Researcher: How does a nanobody grip a surface where greasy strand residues lie among charges of both signs? That is the problem with this transcriptional antiterminator from Chitinibacteraceae.

The target sequence is: MTDYSPISCELHDYLEIACMHRYPLLVERREAPDCLGVALDVFGRHGGEYLRLSTRDGVLDVRLDNLVAITPTEEQARFGRVEYRI

The starting nanobody is: QVQLVESGGGSVQAGGSLRLSCAASGNTSGINEMGWFRQAPGKEREGVAALNTLVDSTYYADSVKGRFTVSLDNAKNTVYLQMNSLKPEDTALYYCAAEHVEYDRSRRGLKFKDYWGQGTQVTVSA

Computed backbone of the complex, before any changes:
Amino acid sequence: MTDYSPISCELHDYLEIACMHRYPLLVERREAPDCLGVALDVFGRHGGEYLRLSTRDGVLDVRLDNLVAITPTEEQARFGRVEYRI
Amino acid sequence: QVQLVESGGGSVQAGGSLRLSCAASGNTSGINEMGWFRQAPGKEREGVAALNTLVDSTYYADSVKGRFTVSLDNAKNTVYLQMNSLKPEDTALYYCAAEHVEYDRSRRGLKFKDYWGQGTQVTVSA
């Protein structure tokens, strides 16, 4: 099919919540440095699903199978660190 | 590792203006906040101004509100402090600071680590 393996519905829901609230996130990634970004959107594209972030260096799209974890950095966020990976 | 290099300090007469610059390098993608502290002789170091790197959130000490402006140029990884209407009381060593965030697995929480520049002197004569 594709190189991408879908994540669970529960884990997908956390991304939707982050986008709804525009949370700033610490994003841990497979084989890339951690980054900070505001959650903008979760969307499908040819080859997988992506989390769109507004970072200091511009818009960054992270394929969801490359997420290790997300952690909102604001005190009153509705969830803490969520592990996505493996 | 984040390195911070300040510039723009100097001497001015009261009522004058100065602009401080602080260039960040290294692992800058984890920088959550940047800002300025100052320490005058015989006084404790105090926060002057800071901003969040991602959301519209700024802080100013009451003593500088309306006179100082903090801003960030993300393309240059540089935070600025525009200081207008300077007073002799603003005389101090000004430090750039950056707050870096990472996940601390041993504590199972976010770890915030501060990085500091070496400081740049601002002297305001009457």

Modeller: The target offers L26, L36 and V38 for hydrophobic contact, with acidic E28 and D34 and basic R56 and R81 nearby. Binder CDR1 follows the target's D34 to L36 stretch, CDR2 and framework N74 and N77 meet target R56, and CDR3 reaches target T71 and R81. Numbering is sequential along each chain, not an antibody scheme. Every structure and effect on binding here is computed, none measured.

Researcher: Take the swaps S29D, G30A, L54I and Y103D. Binder S29 hydrogen-bonds to the target backbone at D34 and L36, and G30 grazes target L36. Binder L54 covers target L36, G37, V38 and T55, while Y103 leans on target R81.

Modeller: Predicted binding is far weaker, and the model cannot place the nanobody reliably. Both new aspartates would sit near target acids, so repulsion is plausible, but no swap is isolated.

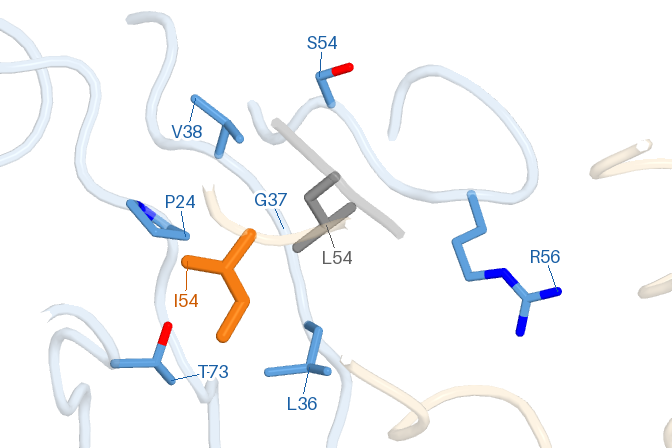
L54I laid onto the earlier pose near target L36, V38 and R56, with the old side chain gray, the new one orange and target residues blue. Throughout, dashed lines are the polar contacts of just the one model drawn; the description keeps to bonds found in a majority of the models.

Researcher: What about T28N? Binder T28 hydrogen-bonds to target R56 through its backbone.

Modeller: It ranks about the same and is not kept. Asparagine preserves the bond, as expected when the main chain supplies it. Elsewhere, binder R105 loses its salt bridge to target E28 without evident cost.

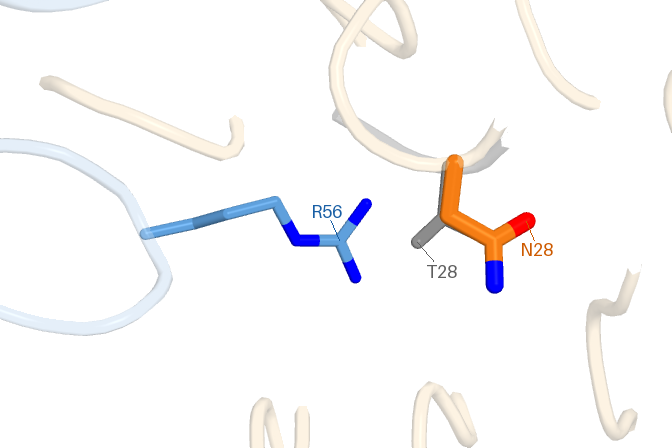
T28N beside target R56.

Researcher: And R105F with G109R? Binder R105 pairs with target E28 but lies close to target R81. Binder G109 has no lasting contact.

Modeller: This pair outperforms the start in silico and becomes the working design. F105 rests against target R81, while R109 finds no consistent partner. Replacing a like-charge encounter with a ring against arginine may outweigh the lost salt bridge, though the swaps share the credit.

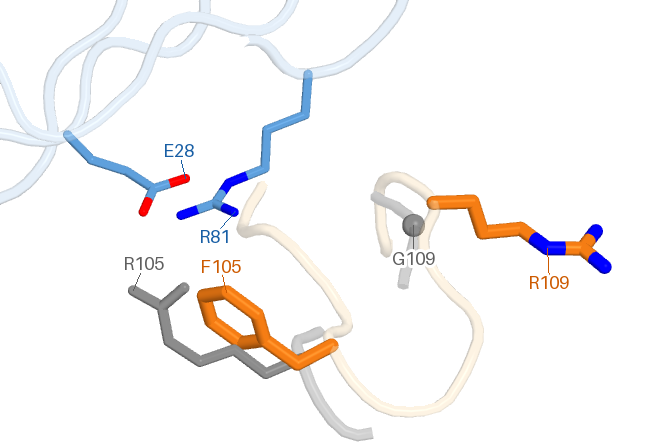
R105F and G109R, with target E28 and R81.

Researcher: Consider S29K, T53N, Y103N and L110F. Binder S29 runs along target D34, C35 and L36, T53 touches target R56, and Y103 touches target R81. Binder L110 sits on target L26, T71 and T73.

Modeller: The predicted loss is large, with no trustworthy pose. Phenylalanine may be too bulky at 110, and the asparagines offer less nonpolar surface, but the cause is unresolved.

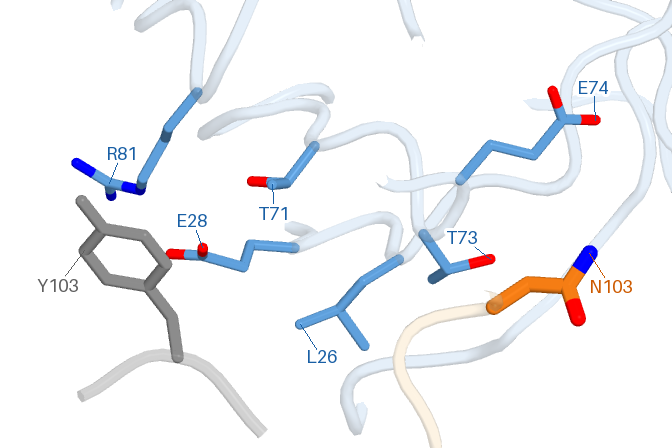
Y103N laid onto the earlier pose near target E28, T71 and R81.

Researcher: What do G30I and Y103L do? Binder G30 only brushes target D34 and L36, and Y103 still lies against target R81.

Modeller: They rank far worse, and the docking is uncertain. Isoleucine's branch near the backbone could strain CDR1, or leucine could suit the charged surroundings of 103 poorly.

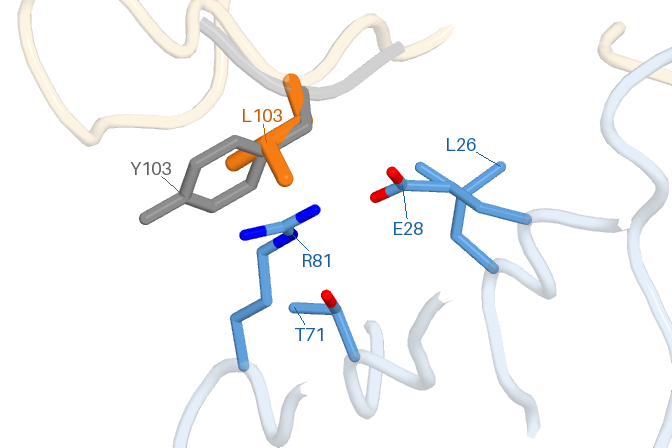
Y103L laid onto the earlier pose near target L26, E28 and R81.

Researcher: Suppose we combine T53V and Y103D, where the old binder residues touch target R56 and R81 respectively.

Modeller: By the model, that design is much less likely to bind, and no convincing complex emerges. Y103D has now appeared in two large losses. An acid near target E28 and D34 is a reasonable suspect, although it never appears alone.

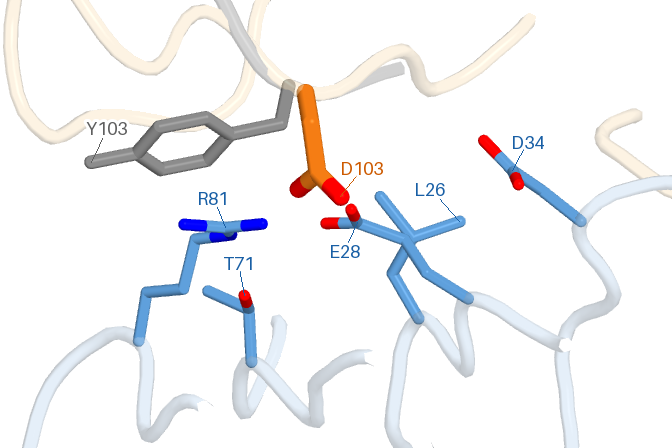
Y103D laid onto the earlier pose near target E28, D34 and R81.

Researcher: How does G30L fare alone? That binder glycine hardly reaches target D34 and L36.

Modeller: Predicted binding is stronger, and the swap joins the working design. Leucine settles against target D34, C35 and L36, apparently covering surface that glycine leaves bare. The gain comes even though binder S29 gives up its hydrogen bond to target D34 and its contact with C35.

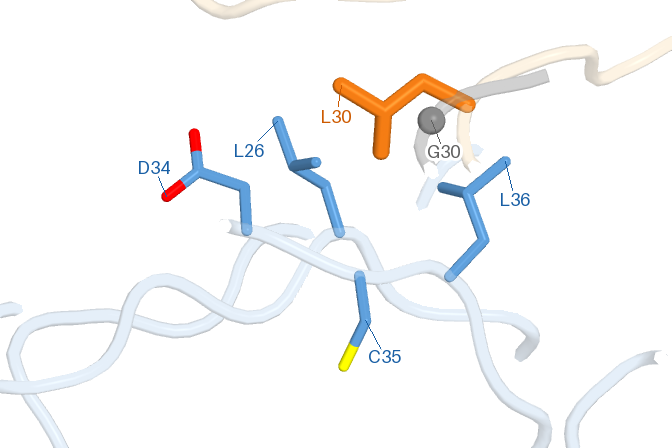
G30L among target L26, D34, C35 and L36.

Researcher: Now T53I, Y103K, R108G and L110V. Binder T53 meets target R56, Y103 meets target T71 and R81, and L110 meets target T71 and T73. Binder R108 has no regular partner.

Modeller: The design ranks better, and all four swaps carry forward. K103 forms salt bridges with target E28 and D34, and G108 makes a main-chain hydrogen bond with target R81. V110 touches target L26 as well as T71 and T73, and I53 stays on target R56. Binder L54 and V101 also gain contacts. Charge pairing and a closer CDR3 fit are likely contributors, but their shares cannot be separated.

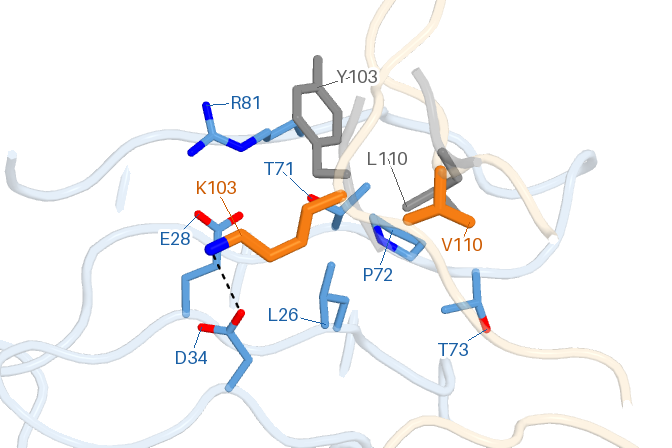
L110V and Y103K, with target L26, E28, D34, T71 and T73.

Researcher: What of T28V, L30Q, I31S and V101M? Binder T28 has its backbone bond to target R56, and L30 now covers target L26, C35 and L36. Binder I31 skims target L36 and R56, and V101 sits on target L26 and L36.

Modeller: Together they underperform heavily in silico, leaving no dependable pose. Glutamine and serine make CDR1 more polar beside a greasy patch, which may hurt, as may the longer methionine.

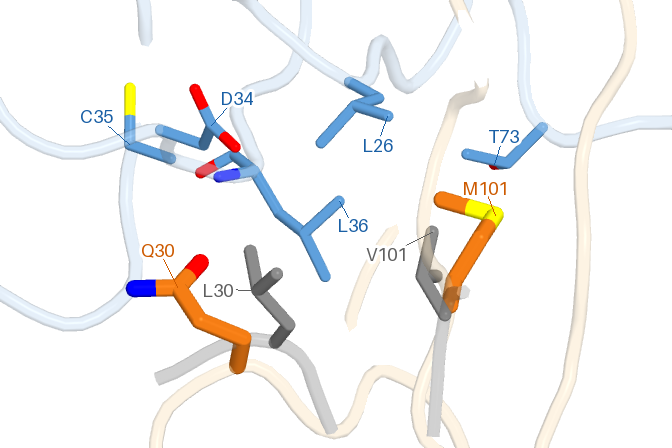
L30Q and V101M laid onto the earlier pose near target L26, C35 and L36.

Researcher: Take V110H by itself. The binder's valine nestles against target L26, T71 and T73.

Modeller: That is a large predicted loss. Histidine hydrogen-bonds to the target backbone at P72 and T73 but leaves L26 and T71. Binder K103 loses its bridge to target E28, F105 leaves target T71, and R109 loses a bond it now has to target A77. The polar ring seems to disturb CDR3 more than its new bonds repay.

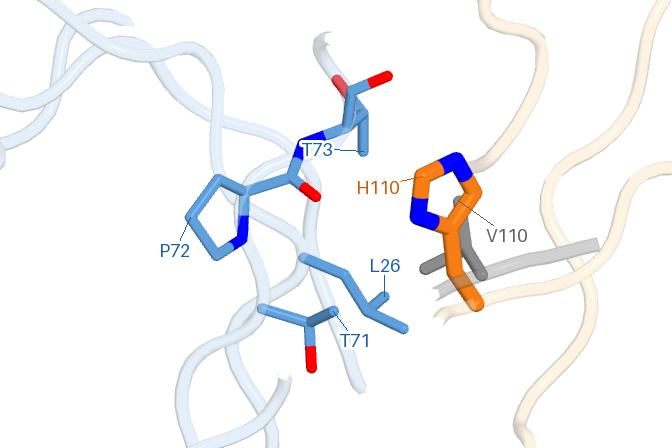
V110H with target L26, T71, P72 and T73.

Researcher: And V101M alone, replacing the binder valine on target L26 and L36?

Modeller: It ranks far worse. Methionine keeps those contacts and adds target T73, while binder F105 gains target E28, so the contacts do not explain the drop. A long, flexible side chain may simply fit less well than compact valine.

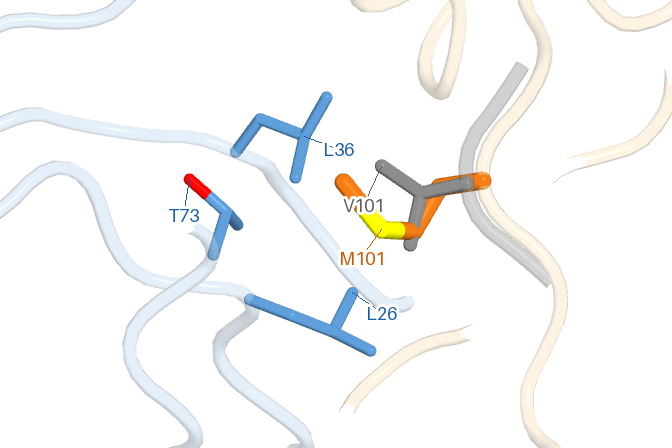
V101M with target L26, L36 and T73.

Researcher: Consider S29A, I53V, K103W and G108R. Binder S29 now just grazes target L36, and I53 rests on target R56. Binder K103 bridges target E28 and D34, and G108 bonds to the backbone of target R81.

Modeller: Binding is predicted to be much weaker. W103 lies on target T71 and R81 without the salt bridges, and R108 lacks the backbone bond. V53 scarcely reaches target R56, and A29 stays marginal. Losing those CDR3 anchors probably matters, though several things change at once.

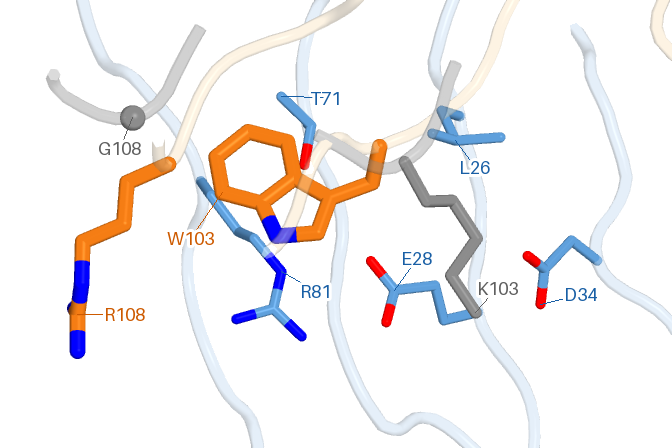
K103W and G108R, with target E28, D34, T71 and R81.

Researcher: What happens with R109D? In the working design, this binder arginine hydrogen-bonds to the target backbone at A77 and F79 and lies against G80.

Modeller: The design underperforms in silico. Aspartate only brushes target T71, P72 and R81, and binder K103 loses its bridge to target E28. Arginine can donate hydrogen bonds to backbone carbonyls at long reach, which a short acid cannot.

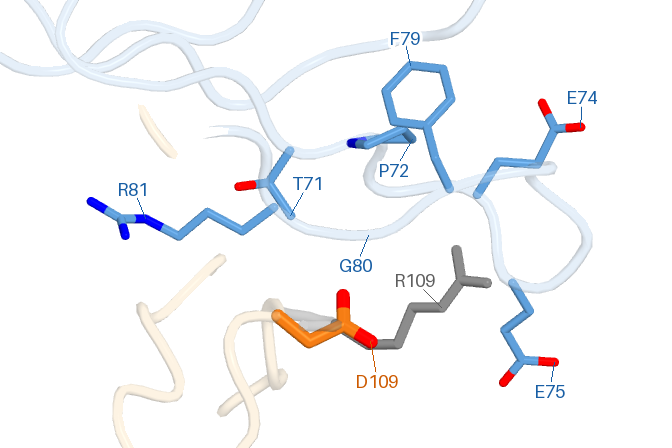
R109D near target T71, P72, F79, G80 and R81.

Researcher: How about S29V, N32R, L54F and G108S? Binder S29 and N32 skim target L36, with N32 also near T73. Binder L54 spans target L36 to V38, T55 and R56, and G108 bonds to target R81.

Modeller: They rank worse despite new contacts. R32 forms a salt bridge with target E74, V29 touches target C35, and S108 keeps the backbone bond. F54 reaches target P24 but leaves G37 and T55. Binder K103 and F105 both lose contacts, suggesting that the additions shift the fit of CDR3.

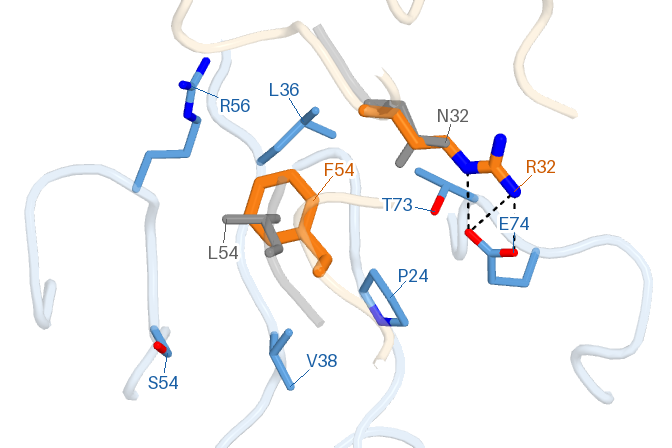
L54F and N32R, with target P24, L36, V38, R56 and E74.

Researcher: Take N32Y, K103S, F105I and R109K. Binder N32 is marginal at target L36 and T73, and K103 pairs with target E28 and D34. Binder F105 covers target L26, T71 and R81, and R109 holds target A77 and F79.

Modeller: By the model, this design is less likely to bind. Y32 lies on target L36 and hydrogen-bonds to T73, but CDR3 thins out. S103 has only a hydrogen bond to target E28, I105 keeps only target R81, and K109 loses the backbone bonds. Positive charge alone apparently does not reproduce arginine's contacts.

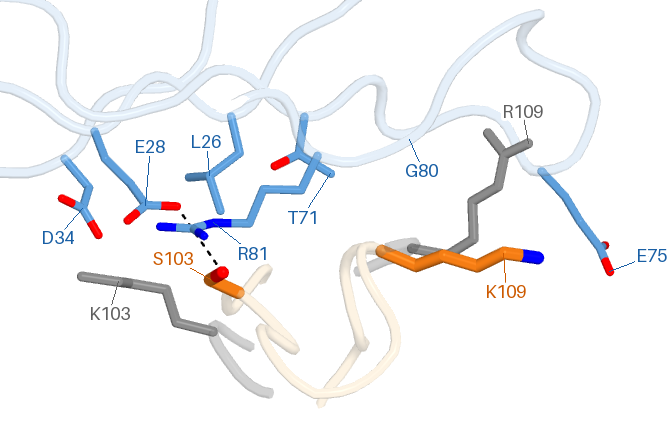
R109K and K103S, with target E28, D34, G80 and R81.

Researcher: And T28D with S29V? Binder T28 bonds through its backbone to target R56, and S29 hardly touches target L36.

Modeller: The result is a predicted loss. D28 keeps the backbone bond but gains no salt bridge to target R56, and V29 merely skirts target D34 to L36. Binder K103 and F105 lose contacts, a distant effect that the local picture does not explain.

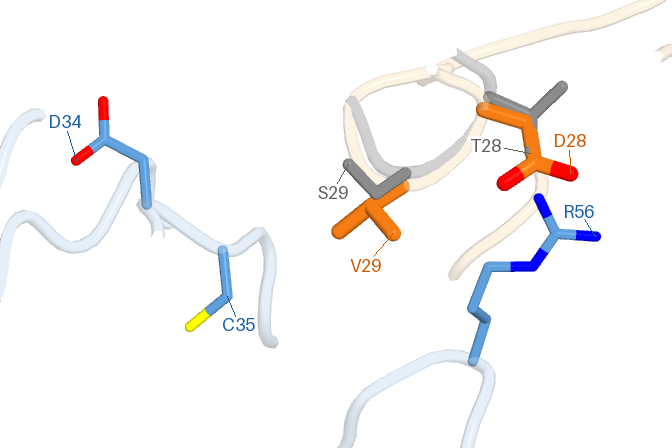
S29V and T28D, with target D34, C35 and R56.

Researcher: What about I53L and F105Y? Binder I53 lies on target R56, and F105 on target L26, T71 and R81.

Modeller: Predicted binding is essentially unchanged, so the working design stays. L53 only grazes target R56, Y105 keeps just target R81, and binder L54 loses some contacts. An aromatic ring against R81 may be the main requirement at 105.

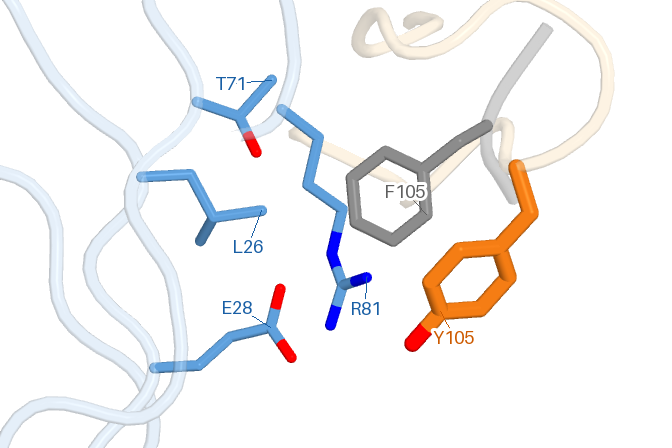
F105Y with target L26, E28, T71 and R81.

Researcher: Consider L30Y, K103R, R109F and V110T. Binder L30 covers target L26, C35 and L36, and K103 bridges target E28 and D34. Binder R109 holds target A77 and F79, and V110 sits on target L26, T71 and T73.

Modeller: That ranks far worse, and the model finds no pose it trusts. Phenylalanine cannot supply arginine's hydrogen bonds, tyrosine may crowd position 30, and threonine adds polarity beside target L26. Any could contribute.

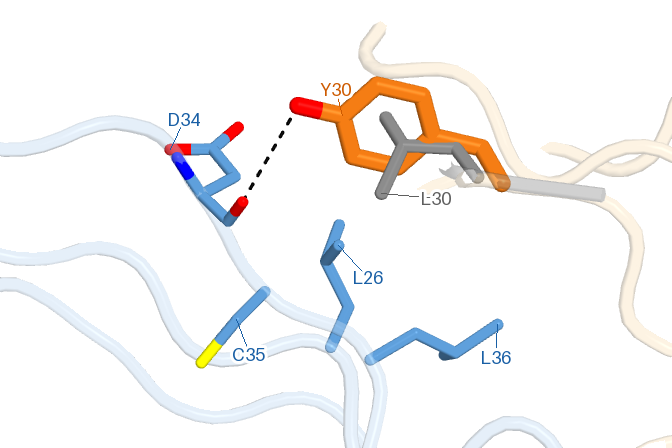
L30Y laid onto the earlier pose near target L26, C35 and L36.

Researcher: And R109S alone, replacing the binder arginine that reaches target A77, F79 and G80?

Modeller: Predicted binding is weaker. Serine only glances off target T71 and R81, and binder K103 and F105 lose contacts. Since a neutral residue loses as aspartate does, the missing reach and hydrogen bonds probably matter beyond any repulsion.

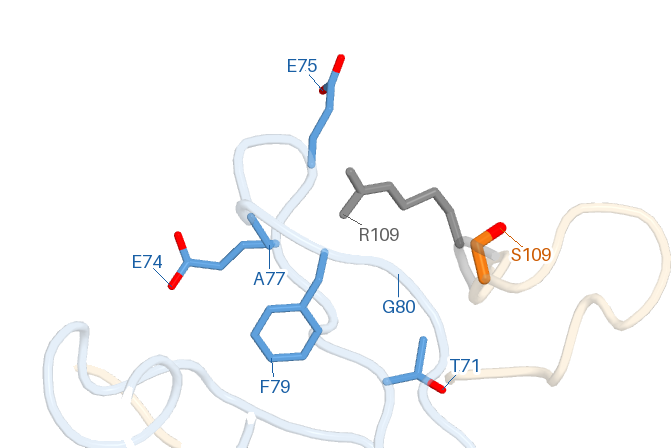
R109S near target T71, A77, F79 and G80.

Researcher: Which design comes out best overall?

Modeller: The one carrying G30L, T53I, Y103K, R105F, R108G, G109R and L110V. It ranks far better than the start, with a confidently predicted interface.

Its sequence is: QVQLVESGGGSVQAGGSLRLSCAASGNTSLINEMGWFRQAPGKEREGVAALNILVDSTYYADSVKGRFTVSLDNAKNTVYLQMNSLKPEDTALYYCAAEHVEKDFSRGRVKFKDYWGQGTQVTVSA

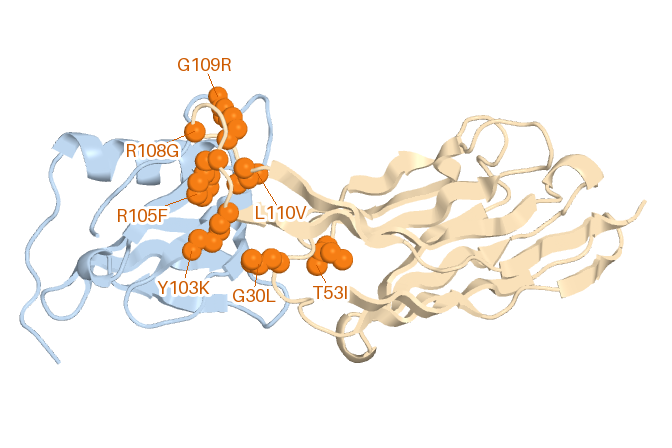
The whole final complex, target pale blue and binder pale orange, with side chains that differ from the start as orange spheres.

Researcher: So what does this target want from a binder?

Modeller: The predictions favor well-fitted aliphatic side chains around target L26 and L36: leucine at binder 30 and valine at 101 and 110, each supported by a single swap. Arginine at binder 109, bonding to the target's A77 and F79 backbone, has similar support.

From grouped swaps, they favor lysine at binder 103 for target E28 and D34, an aromatic at 105 against target R81, and a small residue at 108 beside that arginine's backbone. Binder L54 covers target L36 to V38, while I53, the T28 backbone and framework N74 and N77 hold target R56.

They disfavor methionine at binder 101, histidine at 110, short side chains at 109 and, less certainly, an acid at 103. New contacts tend not to pay in these models when CDR3 loses its existing hold.